# Designing an antibody Fv against a DUF5615 protein

The target is a DUF5615 domain-containing protein from Terriglobia, possibly just one domain of it. Its site spans helices and loops that mix hydrophobic and charged side chains.

Target sequence: MRARLLADADLRYGIVRGLRRREPTVDFQPSQRLIADGVEDPDVLALAAGLERVLVSHDFRTMPGHFYRFLEFRQSPGVILIPQMMPIGQAVEELQMAWACKEAEEFRNQITYLPL

Starting Fv: VH: EVQLQESGPSLVKPSQTLSLTCSVTGDSITSNAWSWIRKFPGNKLEYMGYIGYKGKTKYHPSLKSRISITRDTSKNQYYLQLNSVTTEDTATYYCAREPLDYWGQGTSVTVSS VL: DIVLTQSPATLSVTPGDSVSLSCRASQSVAVFLHWYQQKSHESPRLLIKYADYSESGIPSRFSGSGSGTDFTLSINSVETEDFGMYFCQQGFGFRYTFGGGTKLEIK

Modelled complex:
Amino acid sequence: MRARLLADADLRYGIVRGLRRREPTVDFQPSQRLIADGVEDPDVLALAAGLERVLVSHDFRTMPGHFYRFLEFRQSPGVILIPQMMPIGQAVEELQMAWACKEAEEFRNQITYLPL
Amino acid sequence: EVQLQESGPSLVKPSQTLSLTCSVTGDSITSNAWSWIRKFPGNKLEYMGYIGYKGKTKYHPSLKSRISITRDTSKNQYYLQLNSVTTEDTATYYCAREPLDYWGQGTSVTVSS
Amino acid sequence: DIVLTQSPATLSVTPGDSVSLSCRASQSVAVFLHWYQQKSHESPRLLIKYADYSESGIPSRFSGSGSGTDFTLSINSVETEDFGMYFCQQGFGFRYTFGGGTKLEIK
């Protein structure tokens, strides 16, 4: 089964659009409707887990610490981290490869760093 | 299917400790976080606290001095202890799986002399 | 603590009517608002999670909407098994609170 994805508020939208174009069957929820300004990483992680979605984010600085604290009480579908400075085209290719080549269960309770 | 069942005394005297058990089937208590909630007369619900899947606990601040949530992973059970009860602790007590998607049927507890 | 205010307290309807139940939060809870049904002598049943996501197995006549502070549970064409209590719950920032409930009863 393919992972269902949730875009963190700061994920560049070109990545969401680019993956949807390359993989029309991907279930990739954009953040804008679901994540208001001021929602902090622990709450974003709770939302992603409650929706059974792998969170896709640029936040290398604080997301790992929040993620491992989150795992102290709940399981997570996982997190995919993409460098902020990675060009959109490369980010889409890397995300496509991770999504296509891994079962949803392979993301559970861990951080997948891009590039692979 | 996940099922939760509360058990314990239905009557407790003031100043005593209320002790309840939640028995879980269809899921391992080490795979999730598990909560206690109570419903007072008048239908007011209060979230009491949880025990995380690694055993760490968090409690409602108003109960912090009196509450303990523990578990026995070999029995697949978790427990509520509420010390120094008063008549204001009279309620129906529920166990539930986080994020509150499965609840037990509840057990009614009266605190009275 | 975040206070959830439900209205109306009681809603008397005839089967087949469509109804809306309100939950208002004292401060923004984003989409972290969930709806439950509880019938007499039964466990609470999760209906709608994260404002508008239906739980598996919930009839399509139930729907949720809203974000921030104002939330609505809608029941399109109430059926006889729908009578009972409905309450909202917020899960924002681990400060979980519940609304006072709306009793849905037969007219």

All structures and binding effects described here are computed, not measured. Numbering is sequential along each chain. Binder residues are marked heavy-chain or light-chain, and each variant is built on the running best and compared with it.

## Variant 1

Q: What does heavy-chain Glu98Phe do?

A: Computed binding goes up, and the mutation is kept. This CDR-H3 glutamate has no stable target contact, whereas phenylalanine lies against target Arg74, plausibly because aromatic faces suit arginine. Heavy-chain Tyr53 meanwhile stops touching target Glu72.

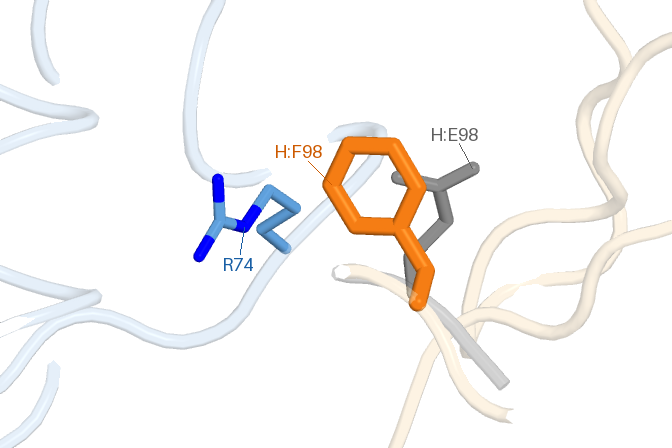
Heavy-chain Glu98Phe beside target Arg74, with the old side chain gray, the new one orange and target residues blue. Throughout, dashed lines are the polar contacts of just the one model drawn; the text follows the consensus of the predictions, so the two can differ.

## Variant 2

Q: How does heavy-chain Gly52Met with light-chain Tyr50Leu fare?

A: The predicted effect is strongly negative. In the running best, the glycine grazes target Phe73, and the tyrosine covers target Leu47, Gly50 and Leu51. The variant cannot be placed reliably, so crowding by methionine and loss of the ring are both only possible causes.

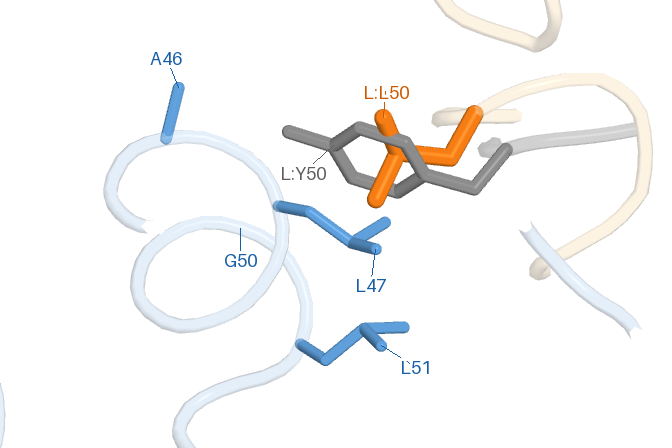
Light-chain Tyr50Leu with target Ala46, Leu47, Gly50 and Leu51.

## Variant 3

Q: What follows from light-chain Ala30Ile?

A: Computed binding drops steeply. The CDR-L1 alanine only brushes target Leu34 and Val39, and isoleucine leaves the binding position uncertain. A larger side chain may not fit here.

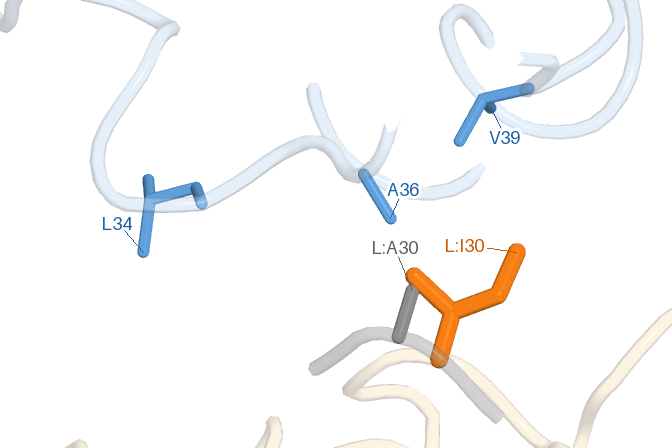
Light-chain Ala30Ile with target Leu34, Ala36 and Val39.

## Variant 4

Q: What about heavy-chain Ser31Gly with light-chain Val31Ile/Tyr53Phe?

A: This is expected to be a much weaker binder. Beforehand, the serine's backbone hydrogen-bonds to target Gln75, the valine touches target Leu34, and the tyrosine bonds to target Gln29 while resting on Leu51. No dependable complex emerges, and no single mutation can be blamed.

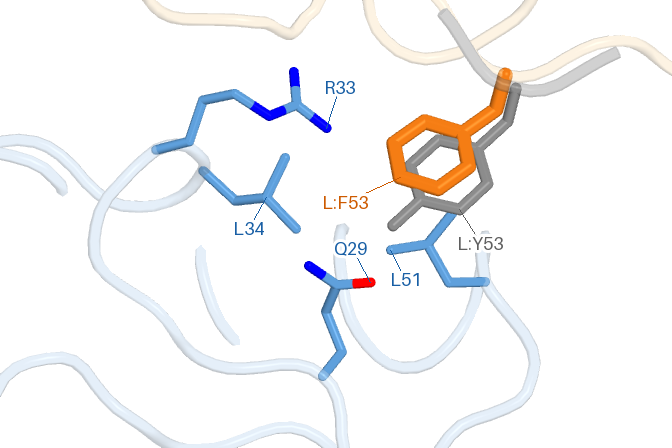
Light-chain Tyr53Phe with target Gln29, Arg33, Leu34 and Leu51.

## Variant 5

Q: What happens with heavy-chain Lys56Arg and light-chain Tyr50His?

A: The modelled interface deteriorates sharply, with no trustworthy arrangement. The lysine had formed a salt bridge with target Glu72 and touched Phe73. Arginine preserves that charge, while the smaller, more polar histidine may suit target Leu47 and Leu51 poorly. Their effects cannot be separated.

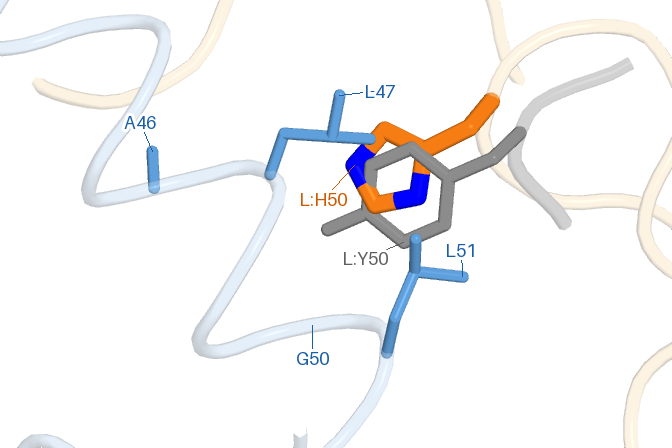
Light-chain Tyr50His with target Ala46, Leu47, Gly50 and Leu51.

## Variant 6

Q: How does heavy-chain Tyr53Asp perform?

A: Computed binding falls heavily, and the docking becomes uncertain. This CDR-H2 tyrosine hydrogen-bonds to the backbone of target Leu71 and Phe73 and lies along Phe73, Arg74 and Gln75. Aspartate probably offers too little surface, and it puts negative charge near target Glu72.

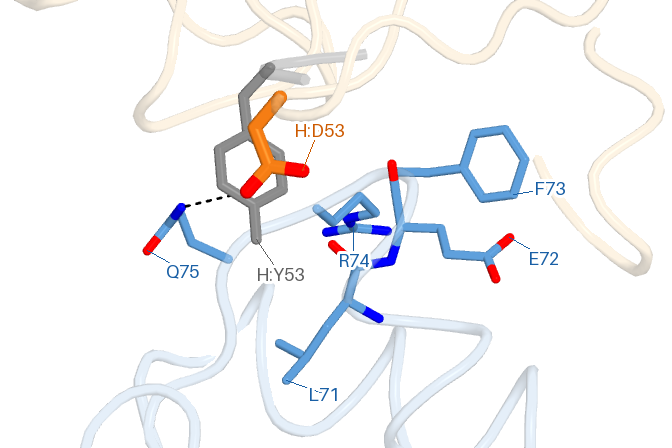
Heavy-chain Tyr53Asp with target Leu71 through Gln75.

## Variant 7

Q: What does light-chain Tyr50Leu do alone?

A: Its predicted effect is severely negative, again without a reliable complex. This mutation could by itself account for variant 2. Hydrophobicity seems insufficient: target Leu47, Gly50 and Leu51 may need a flat ring, which can lie close over glycine.

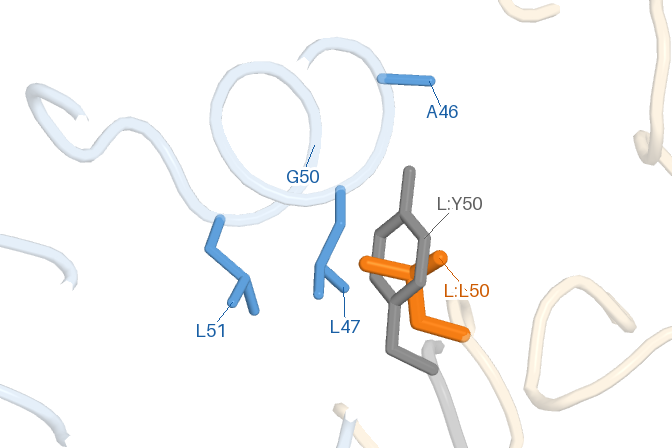
Light-chain Tyr50Leu with target Ala46, Leu47, Gly50 and Leu51.

## Variant 8

Q: What comes of heavy-chain Tyr53Trp?

A: The modelled interface improves, giving a new running best. Tryptophan retains the hydrogen bonds to the backbone of target Leu71 and Phe73, and the packing along Phe73, Arg74 and Gln75. With the partners unchanged, the broader ring presumably covers them better.

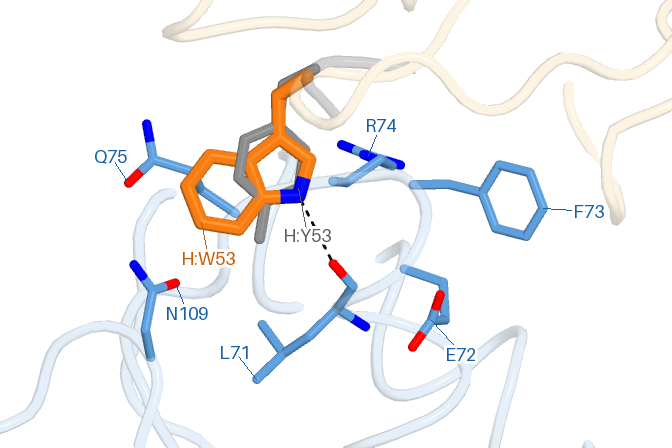
Heavy-chain Tyr53Trp with target Leu71 through Gln75 and Asn109.

## Variant 9

Q: How do heavy-chain Ser31Gln/Lys58Arg and light-chain Asp52Glu fare together?

A: A stronger binder is expected, and all three carry forward. Glutamine keeps the backbone hydrogen bond to target Gln75 and adds another through its side chain. Arginine touches target Phe73, as lysine did. Glutamate loses aspartate's salt bridge to target Arg33 and merely grazes Leu34. The extra hydrogen bond may help, but is not tested alone.

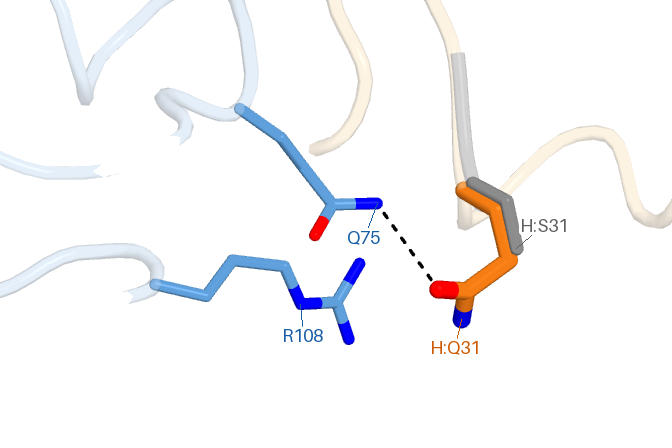
Heavy-chain Ser31Gln with target Gln75 and Arg108.

## Variant 10

Q: What results from heavy-chain Lys56Tyr with light-chain Phe32Tyr/Tyr50Asp?

A: Computed binding goes far down, and placement is unreliable. The lysine's salt bridge to target Glu72 becomes impossible, and a hydroxyl joins the ring that touched target Asp43 and Leu47. Aspartate replaces the tyrosine that covered the target's leucines and bonded to its Ala46 backbone. Any of these could contribute.

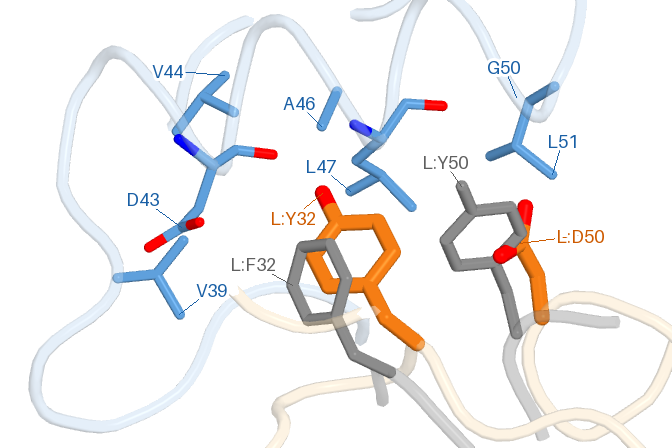
Light-chain Phe32Tyr/Tyr50Asp, laid onto the earlier design's pose, with target Asp43, Ala46, Leu47, Gly50 and Leu51.

## Variant 11

Q: What is the effect of light-chain Tyr53Phe/Gly91Asp?

A: The predicted effect is positive, and both are retained. Phenylalanine gives up the hydrogen bond to target Gln29 but stays against hydrophobic Leu34 and Leu51. Aspartate lightly touches target Asp43, where glycine had no stable contact. Light-chain Phe92 and Phe94 gain packing with target Val39 and Pro42, respectively, suggesting that CDR-L3 settles closer. Neither mutation can take sole credit.

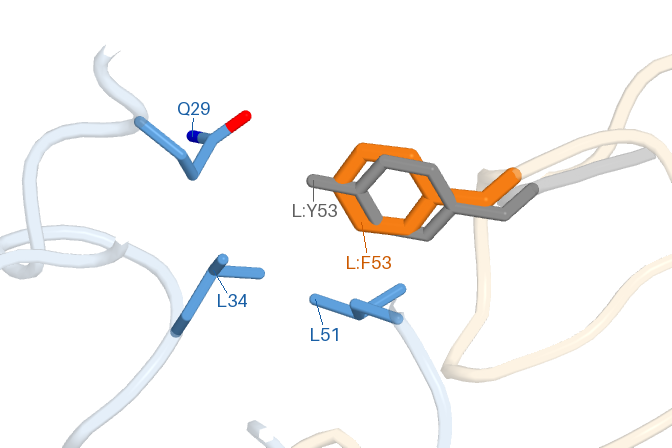
Light-chain Tyr53Phe with target Gln29, Leu34 and Leu51.

## Variant 12

Q: How does light-chain Ala30Leu turn out?

A: The modelled interface deteriorates greatly. Leucine presses against target Val39, which alanine only skimmed. However, light-chain Phe92 loses Val39, light-chain Phe94 loses target Pro42, and light-chain Gly93 loses its backbone hydrogen bond to target Asp43. Added bulk seems to push CDR-L3 away, consistent with the isoleucine result.

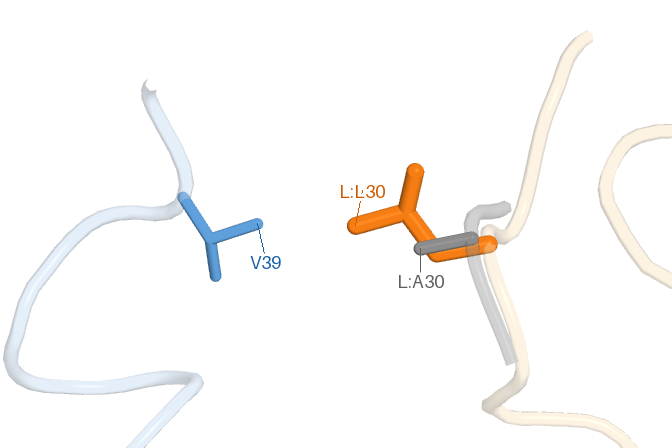
Light-chain Ala30Leu beside target Val39.

## Variant 13

Q: What about heavy-chain Lys54Arg with light-chain Phe92Tyr?

A: Computed binding is about unchanged, so the running best stays. Arginine, like lysine, scarcely reaches target Leu71 and Glu72. Tyrosine keeps phenylalanine's contacts with target Val39 and Asp43, its hydroxyl apparently adding little.

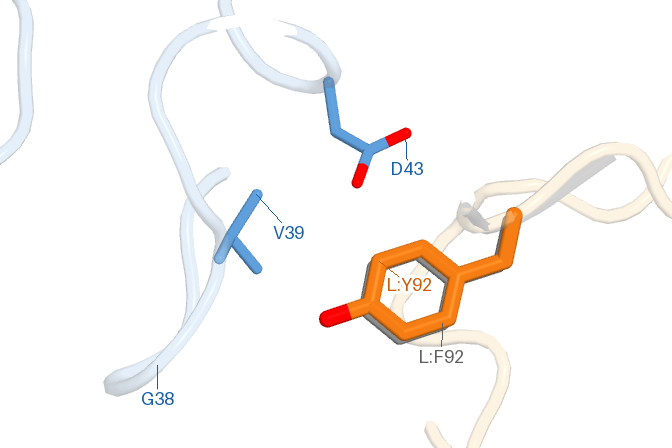
Light-chain Phe92Tyr with target Gly38, Val39 and Asp43.

## Variant 14

Q: What happens with heavy-chain Trp53Gln/Lys54Trp and light-chain Lys49Asn?

A: A far weaker binder is expected. Glutamine keeps the old tryptophan's contacts and adds hydrogen bonds to target Arg74 and Gln75, while the new tryptophan rests on target Leu71 and Glu72. But asparagine loses the framework lysine's bond to the target Gly50 backbone. Heavy-chain Gln31 also loses its bonds to target Gln75, and heavy-chain Arg58 leaves target Phe73. These losses may outweigh the gains, though no mutation is isolated.

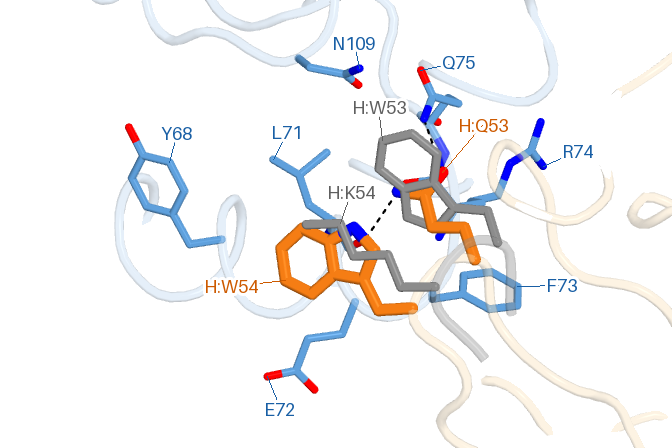
Heavy-chain Trp53Gln/Lys54Trp with target Tyr68, Leu71 through Gln75, and Asn109.

## Variant 15

Q: How does heavy-chain Tyr50Trp with light-chain Phe32Arg fare?

A: The predicted effect is heavily negative, with no credible binding position. The tyrosine had rested on target Phe73, and the phenylalanine on target Asp43 and Leu47. Tryptophan may be too bulky, or arginine may suit Leu47 poorly despite the nearby acid.

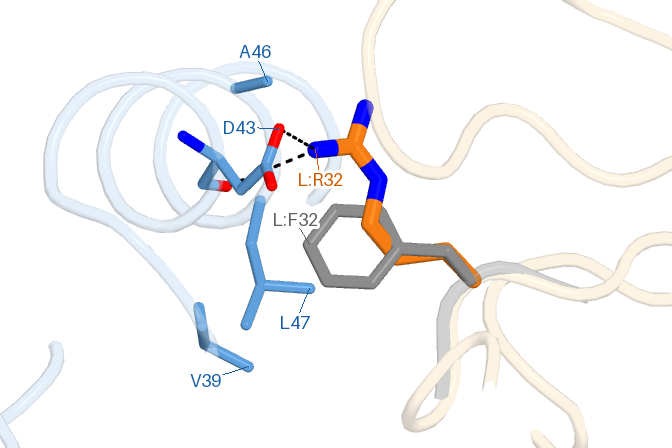
Light-chain Phe32Arg with target Val39, Asp43, Ala46 and Leu47.

## Variant 16

Q: What does light-chain Phe92Leu do?

A: The predicted effect is roughly neutral, and the mutation is not kept. Leucine still touches target Asp43 but loses Val39, suggesting that this contact alone matters little.

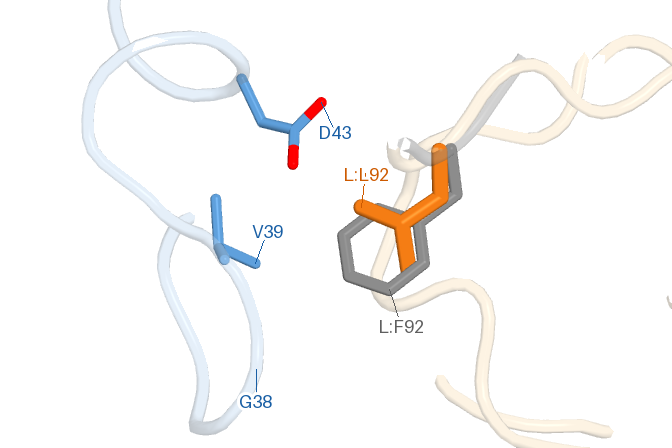
Light-chain Phe92Leu with target Gly38, Val39 and Asp43.

## The final design

Variant 11 is best overall, with a confidently modelled interface and far stronger predicted binding than the start. It carries heavy-chain Ser31Gln/Tyr53Trp/Lys58Arg/Glu98Phe and light-chain Asp52Glu/Tyr53Phe/Gly91Asp.

Final Fv: VH: EVQLQESGPSLVKPSQTLSLTCSVTGDSITQNAWSWIRKFPGNKLEYMGYIGWKGKTRYHPSLKSRISITRDTSKNQYYLQLNSVTTEDTATYYCARFPLDYWGQGTSVTVSS VL: DIVLTQSPATLSVTPGDSVSLSCRASQSVAVFLHWYQQKSHESPRLLIKYAEFSESGIPSRFSGSGSGTDFTLSINSVETEDFGMYFCQQDFGFRYTFGGGTKLEIK

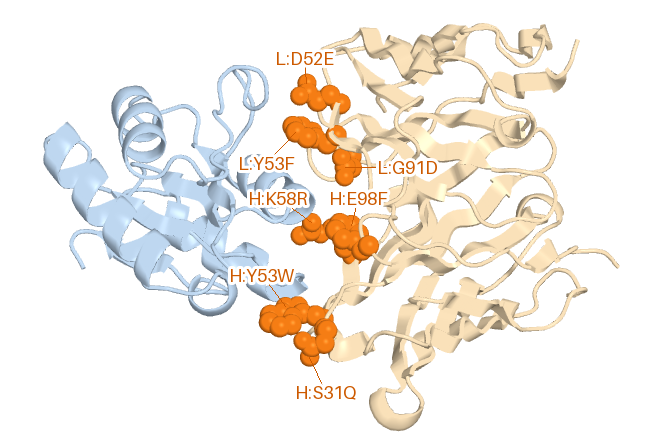
The final complex, with the target pale blue, the binder pale orange and side chains that differ from the start as orange spheres.

## What this target wants

The predictions favor aromatic rings on two patches. Along target Leu71 through Gln75, they favor tryptophan at heavy-chain 53 and phenylalanine at heavy-chain 98. Heavy-chain Gln31 bonding to target Gln75, Lys56 pairing with target Glu72, and Tyr50 and Arg58 touching target Phe73 complete this patch, though none is tested alone.

Around target Leu47, Gly50 and Leu51, the predictions favor keeping light-chain Tyr50, flanked in the model by light-chain Phe32 and Phe53. Light-chain 30 appears to need a small side chain, letting CDR-L3 reach target Pro42 and Asp43, while light-chain 92 tolerates phenylalanine, tyrosine or leucine.

They disfavor bulk at light-chain 30, aspartate at heavy-chain 53, replacing light-chain Tyr50, and new contacts that displace existing ones.